Designing a Minibinder for a Pseudomonas EAL Domain-Containing Protein

This site on a Pseudomonas EAL domain-containing protein poses a mixed chemical problem. A strand offers backbone groups that need hydrogen-bond partners, while neighbouring helices present greasy side chains beside acidic ones that are costly to bury.

Target sequence: MTSRAIKFHYAAFTPQLDISYRPIIDRRHDRLTGALALPRWSLDGMIVKPATLSAAESTEAVLRQIAEDYSGYLWACTNFSIRLELSPQTLLNQHFPEMVDSLLARYGIPAPAITFGLSSSSSRRQPVGASRINAPPLSIAALARRYFSIANEAQTVPR

Starting binder: MKIKIKKEKIDDKKLIIAIDEEKKTPILVLKSKFPVEVEETEDGNLIIKFLLKSGILYVFIDLN

A model of the two together, with the target as the first chain:
């Protein structure tokens, strides 16, 4: 049971995780304060649920990828946090805080750099104008570029 | 809705963090090996703080 066709078929069933980031802007100070992580699981270009993972296991996989993105692109940020929305099952899992603690220590990430939310309205962390939550999600590289571009603007007088 | 923030030990391992005072029902019941602090915001939402070895873990609960 080890033909190349079988091996290729198994690889095609493994969902892939990609995370995009929606910027969070403090409109009073026109300052980028963080981003909402938007995980997406896909298989062969279709969005899927990771049916073989529990809610907690899903969250751990997502959080590990966020930690890698932070370590690779955002390690020099200040006053900036990534927000990840949790399911109720994950928050109520007694091992959730331990999992986060271990991951932060492993990646050397300061605890304030990652925060969590619990609500169906994660967009409510943005200004009340719900239409503004339509800001396009960004790749980690684009998010980092936006952060450093805005930080440089804050040091100069607006035109 | 009126919410009373309580940190009560139900048994050796369960805590009640928040109670809806109008309905007298628990809203959030946590079990945690780490110390936990709970705050209520001006808007009536909750902030849960887990005091980890690596720092404070923040969870924002939208109740509105």

All structures and outcomes here come from comparing computed models, and none is measured. The binder has 64 residues, so every higher residue number belongs to the target.

At the start, binder Tyr58, Phe60 and Asp62 pair backbone to backbone with target Phe116 and Leu118, while Leu57, Val59 and Ile61 meet hydrophobic side chains. Phe34, Phe50 and Leu52 gather around target Pro97, and Lys53 and Ser54 hydrogen-bond to Asp101. Each design modifies the current lead, initially this binder, and its replacements carry forward only if it does better.

1. Do Leu52 to Phe, Ser54 to Val and Tyr58 to Lys enhance predicted affinity? Result: No, it is greatly diminished. No reliable bound arrangement emerges, so new contacts cannot be read. Phenylalanine may fit poorly where Leu52 lies against target Pro97 and Asp101.

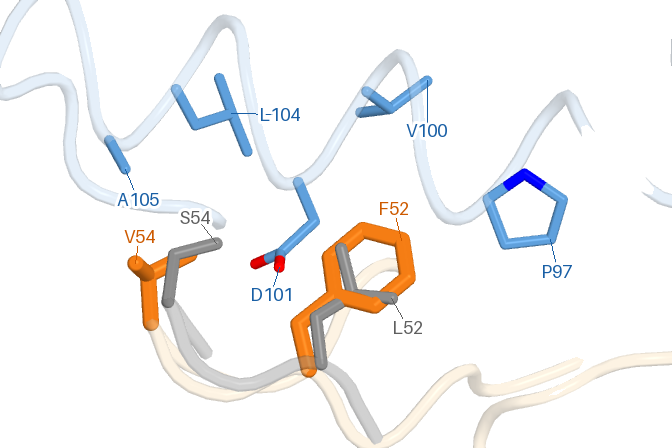
Leu52 to Phe and Ser54 to Val near target Pro97, Asp101 and Leu104, with old side chains gray, new ones orange and target residues blue. Each close-up shows one of several predicted models, with close polar atoms joined by dashes; the text counts only contacts that most of the models share.

2. With Lys13 to Leu, Ser54 to Val and Asp62 to Asn, would the binder be expected to hold more firmly? Result: Yes, more firmly. Val54 gives up serine's side-chain hydrogen bond to target Asp101, keeps the backbone bond, and rests against Asp101, Leu104 and Ala105, plausibly suiting this partly nonpolar surface. Leu13 grazes Gln94, Asn62 preserves the old contacts, and Leu30 gains Leu91. All three replacements enter the current lead.

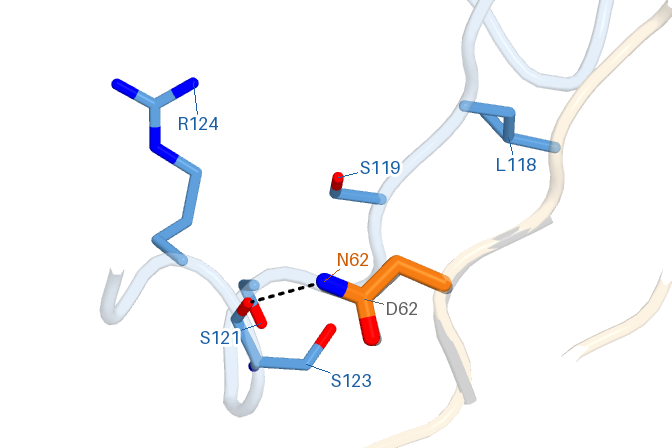
Asp62 to Asn beside target Leu118 and Ser119.

3. If we change Leu28 to Gln, Leu30 to Lys and Tyr58 to Gln, do we lose affinity? Result: Yes, predicted affinity falls. Gln58 keeps the backbone bond, but positions 28 and 30 both leave target Leu91, suggesting that polar side chains cover this greasy patch poorly.

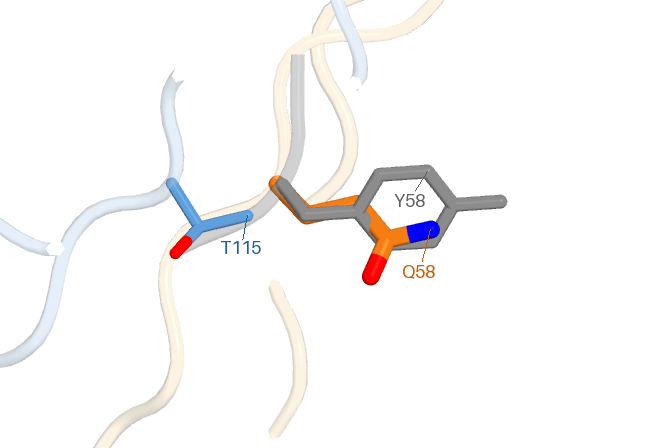
Tyr58 to Gln beside target Thr115.

4. How do Phe50 to Asp, Lys53 to Arg and Ile61 to Ser alter recognition? Result: Predicted recognition worsens sharply. The binder's placement becomes uncertain. A likely cause is removing the hydrophobic cover that Phe50 gives target Leu91 and Pro97, and that Ile61 gives Leu118.

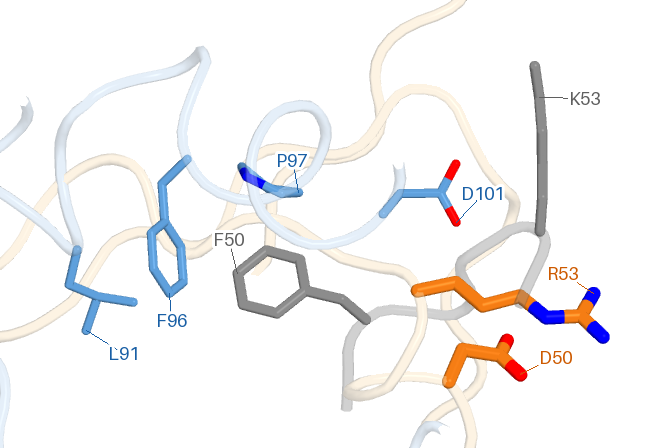
Phe50 to Asp and Lys53 to Arg, overlaid on the earlier pose, near target Leu91, Pro97 and Asp101.

5. Judge Phe34 to Asp, Leu57 to Phe and Ile61 to Met: does binding drop? Result: Yes, modelled binding drops steeply. Asp34 keeps target Pro97 but loses Glu98 and Asp101, perhaps through repulsion between acids. Phe57 adds Pro97 and Met61 adds Ser120, without rescuing the design.

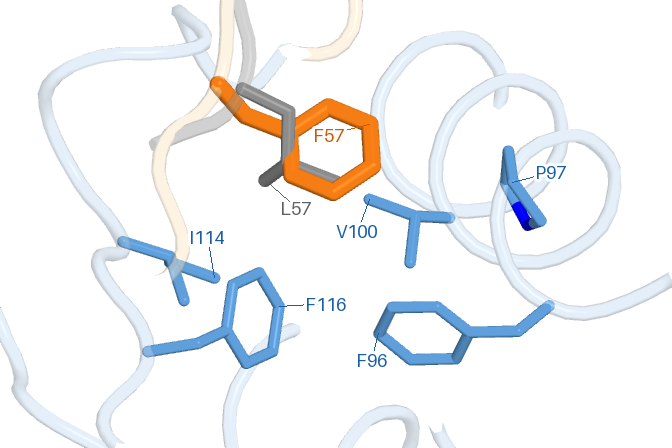
Leu57 to Phe among target Phe96, Val100 and Phe116.

6. Do Leu15 to Val, Lys33 to Arg and Ile61 to Val enhance affinity over the current lead? Result: Yes, predicted affinity is enhanced. Position 15 still has no lasting target contact, and Val61 keeps Leu118. Arg33 brushes Gln94 and His95 as well as Glu98, while Lys31 settles against Gln94. These modest shifts single out no cause. All three replacements carry forward.

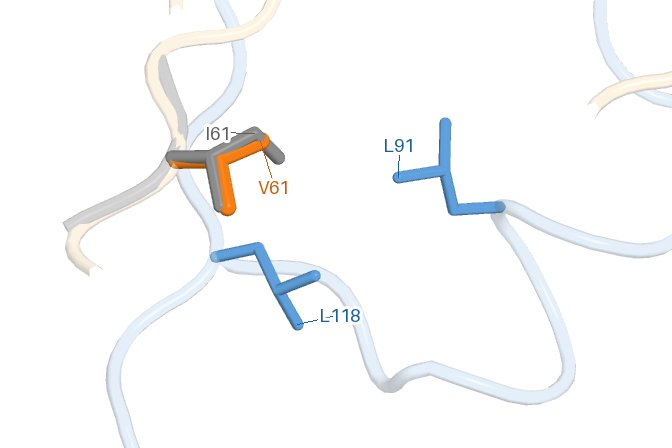
Ile61 to Val beside target Leu91 and Leu118.

7. Would Ser32 to Phe, Arg33 to Asn and Tyr58 to Met give a firmer predicted hold? Result: No, a much weaker one. Asn33 hydrogen-bonds to target Gln94 and Met58 stays paired, but Lys31 loses Gln94 and Phe34 loses Glu98 and Asp101. Bulky Phe32 may displace the adjoining loop.

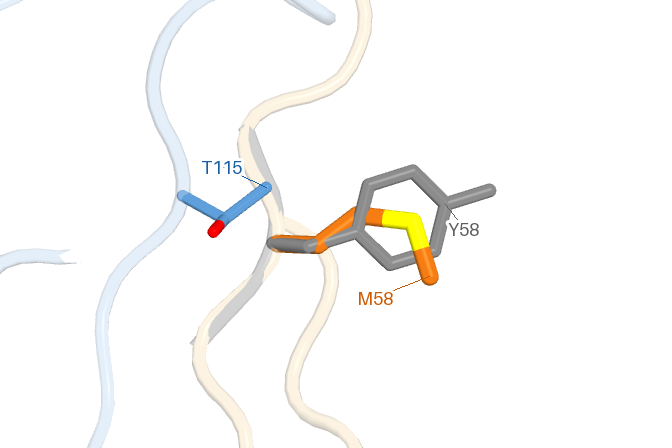
Tyr58 to Met beside target Thr115.

8. If we change Phe34 to Tyr, Leu52 to Asp and Val54 to Leu, do we lose affinity? Result: Yes, computed affinity falls heavily. No dependable complex is modelled. Asp52 would put a negative charge where leucine meets target Pro97, Val100 and Asp101, a probable mismatch.

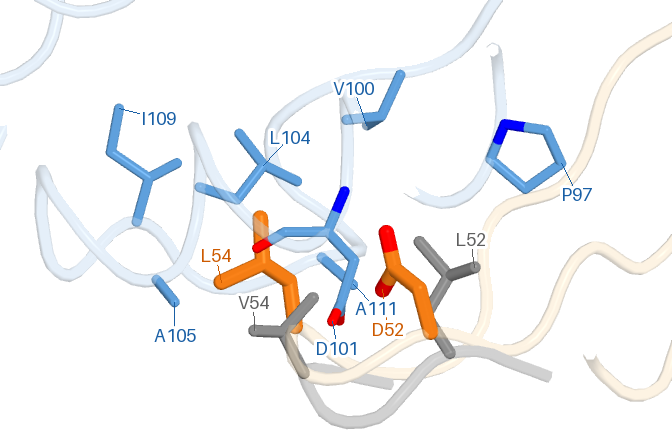
Val54 to Leu and Leu52 to Asp, overlaid on the earlier pose, near target Val100, Asp101 and Leu104.

9. How do Leu13 to Asn, Leu30 to Val and Val59 to Phe alter recognition? Result: Predicted recognition worsens greatly. Asn13 bonds to target Gln94, Val30 keeps Leu91, and Phe59 adds Leu86, Phe96 and Leu118 to valine's partners. Yet Asn62 loses its backbone bonds to Leu118 and Ser120, suggesting that the ring wedges the strands apart.

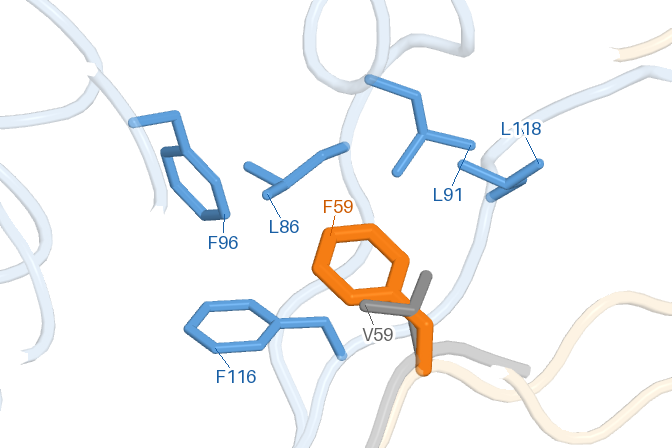
Val59 to Phe among target Leu86, Leu91, Phe96 and Phe116.

10. Judge Lys31 to Pro, Arg33 to Gly and Phe34 to Arg: does binding drop? Result: Yes, predicted binding drops sharply. Arg34 forms a salt bridge with target Glu98, but Leu30 loses Leu91 and Asn62 loses Ser120. Proline and glycine may reshape the supporting backbone.

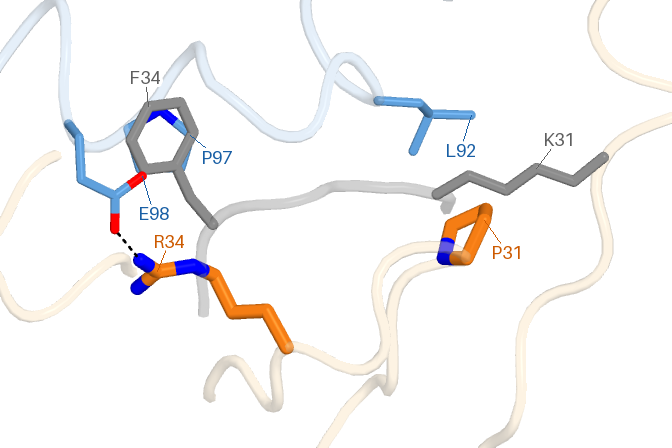
Phe34 to Arg and Lys31 to Pro near target Leu92, Pro97 and Glu98, with the old binder overlaid on the new pose.

11. Do Leu30 to Tyr, Val61 to Met and Asn62 to Gln enhance affinity? Result: No, modelled affinity is much diminished. Tyr30 hydrogen-bonds to the backbone of target Leu91, and Met61 keeps Leu118. Gln62 exchanges backbone pairing with Leu118 and Ser120 for contacts with Arg124 and Arg125, possibly a poor trade.

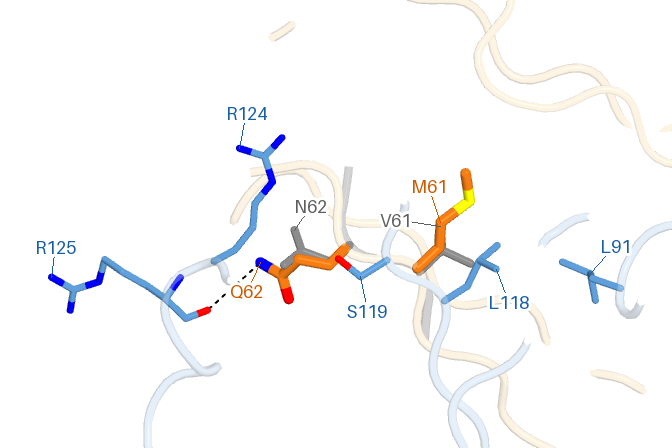
Asn62 to Gln and Val61 to Met near target Leu118, Arg124 and Arg125.

12. With Leu52 to Asn, Gly55 to Trp and Asn62 to Phe, would the binder hold more firmly? Result: No, it is predicted to hold far less firmly. Its position cannot be trusted. Asn52 removes nonpolar surface, and tryptophan may not fit where glycine skims target Ala111.

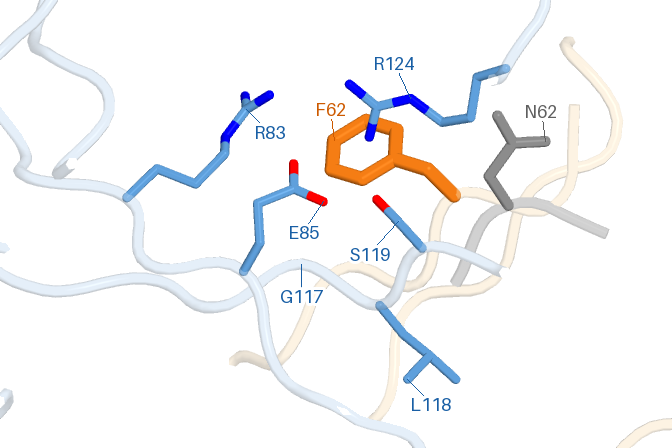
Asn62 to Phe near target Arg83, Leu118 and Ser119.

13. If we change Arg33 to Leu, Phe34 to Lys and Val61 to Leu, do we lose affinity? Result: Yes, predicted affinity falls. Leu61 keeps target Leu118, but Leu33 loses Glu98, Lys34 loses Asp101 and Lys31 loses Gln94. Even beside acids, flexible lysine may substitute poorly for a flat ring.

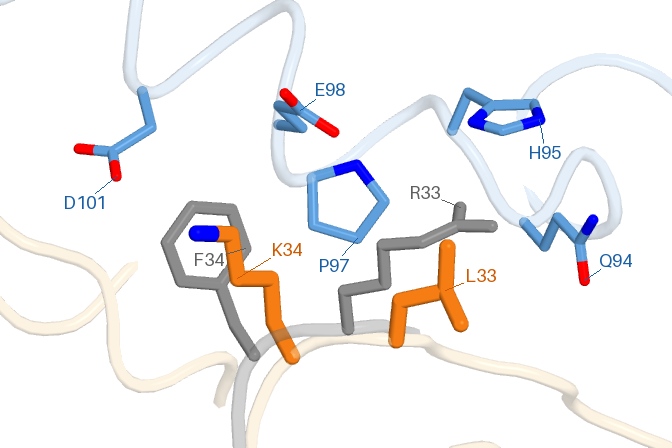
Phe34 to Lys and Arg33 to Leu near target Gln94, Pro97 and Glu98.

14. How do Phe60 to Glu, Val61 to Ile and Asn62 to Asp alter recognition? Result: Modelled recognition worsens. Glu60 trades ring packing against target Arg83 and Thr115 for a salt bridge to Arg83, Ile61 adds Leu91, and Asp62 loses the Ser120 bond. The new contacts apparently fail to repay the losses.

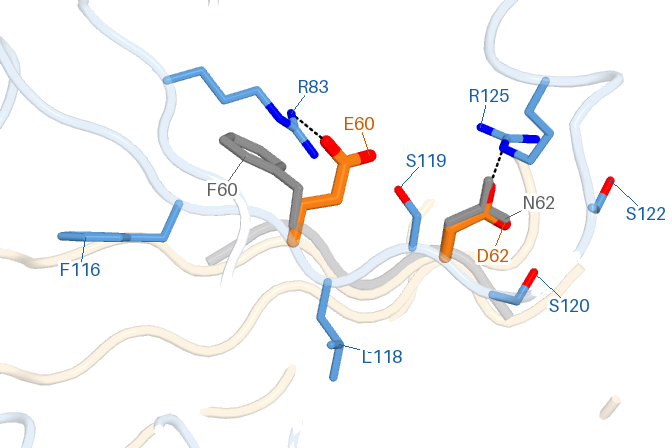
Phe60 to Glu and Asn62 to Asp near target Arg83, Leu118 and Ser120.

15. Judge Leu28 to Ile, Leu52 to Trp and Asn62 to Tyr: does binding drop? Result: Yes, computed binding drops steeply. With no convincing placement, the cause is uncertain, though tryptophan may be too large for leucine's seat on target Pro97, Val100 and Asp101.

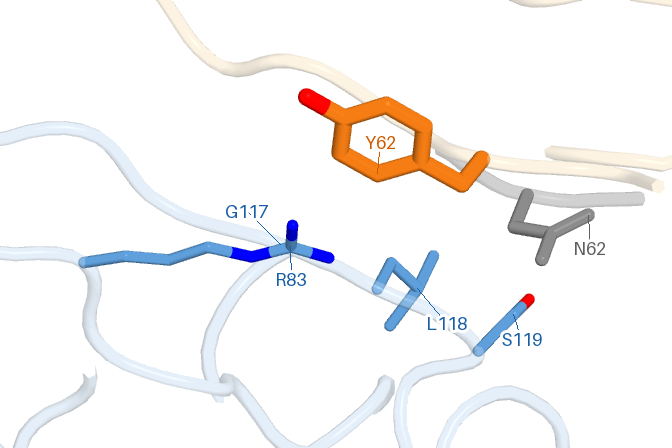
Asn62 to Tyr near target Arg83, Gly117 and Leu118.

16. Do Leu52 to Asp, Tyr58 to Met and Val59 to Leu enhance affinity? Result: No, predicted affinity is greatly diminished. As in design 8, the complex is unresolved. Their shared Asp52 hints at an unwelcome charge near target Asp101, although Leu59 could also crowd the interface.

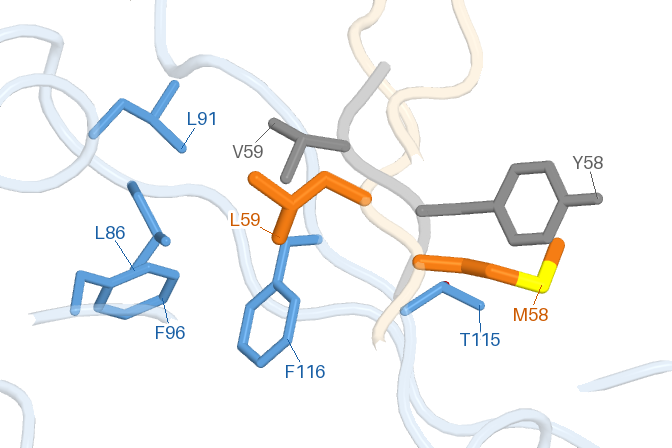
Val59 to Leu and Tyr58 to Met near target Leu91, Thr115 and Phe116.

17. Would Leu52 to Phe, Leu57 to Ile and Asn62 to Tyr give a firmer hold? Result: No, the expected hold is far weaker. Phe52 keeps leucine's partners, and Tyr62 stays paired while adding a hydrogen bond to target Arg83. Ile57 shifts from Phe96 and Val100 toward Leu104 and Ala111, and Leu30 loses Leu91, suggesting disturbed hydrophobic packing.

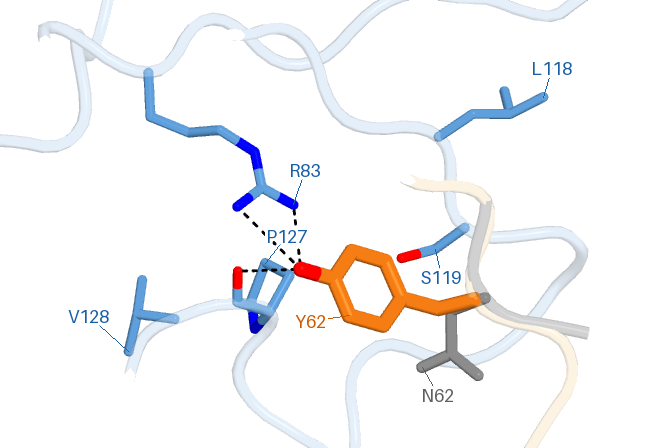
Asn62 to Tyr near target Arg83, Leu118 and Pro127.

18. If we change Leu13 to Lys, Val54 to Ser and Tyr58 to Asn, do we lose affinity? Result: Yes, predicted affinity falls sharply. Asn58 stays paired, Lys13 hydrogen-bonds to target Gln94, and Ser54 bonds to Asp101 and Ala111. However, valine's packing against Leu104 and Ala105 disappears, Leu30 loses Leu91 and Leu57 loses Phe96. The lost packing seems to outweigh the added hydrogen bonds.

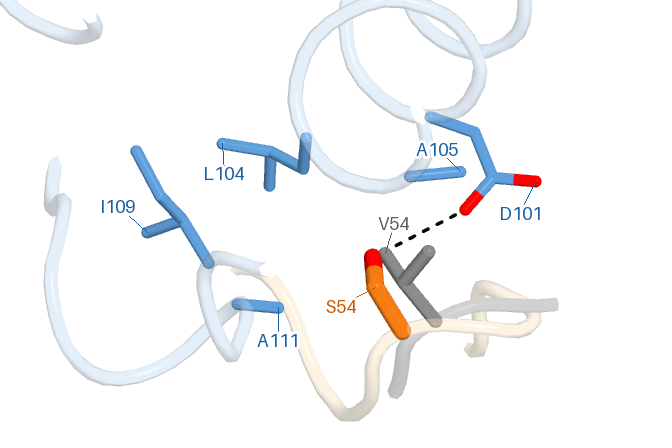
Val54 to Ser near target Asp101, Leu104 and Ala111.

The best overall is design 6, predicted to bind far better than the start. It carries Lys13 to Leu, Leu15 to Val, Lys33 to Arg, Ser54 to Val, Ile61 to Val and Asp62 to Asn.

Final binder: MKIKIKKEKIDDLKVIIAIDEEKKTPILVLKSRFPVEVEETEDGNLIIKFLLKVGILYVFVNLN

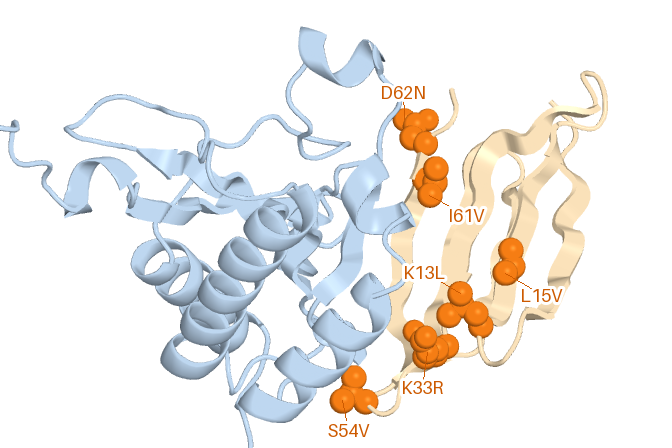
The final complex, with the target pale blue, the binder pale orange and side chains that differ from the start as orange spheres.

Because replacements always come in groups, preferences at single positions are inferences. The predictions favor a binder strand whose residues 58, 60 and 62 pair with the backbone of target Phe116, Leu118 and Ser120, best seen with Tyr58, Phe60 and Asn62. Between them, modest aliphatic side chains, Leu57, Val59 and Val61, cover the hydrophobic surface.

Against the helices, the predictions favor Leu30 on target Leu91, the rings of Phe34 and Phe50 together with Leu52 around Pro97, and Val54 beside Leu104 and Ala105, with the loop backbone bonded to Asp101. They disfavor polar or aromatic residues at 52, charges at 34 or 50, extra bulk at 59, and new salt bridges or hydrogen bonds that come at the expense of packing or strand pairing.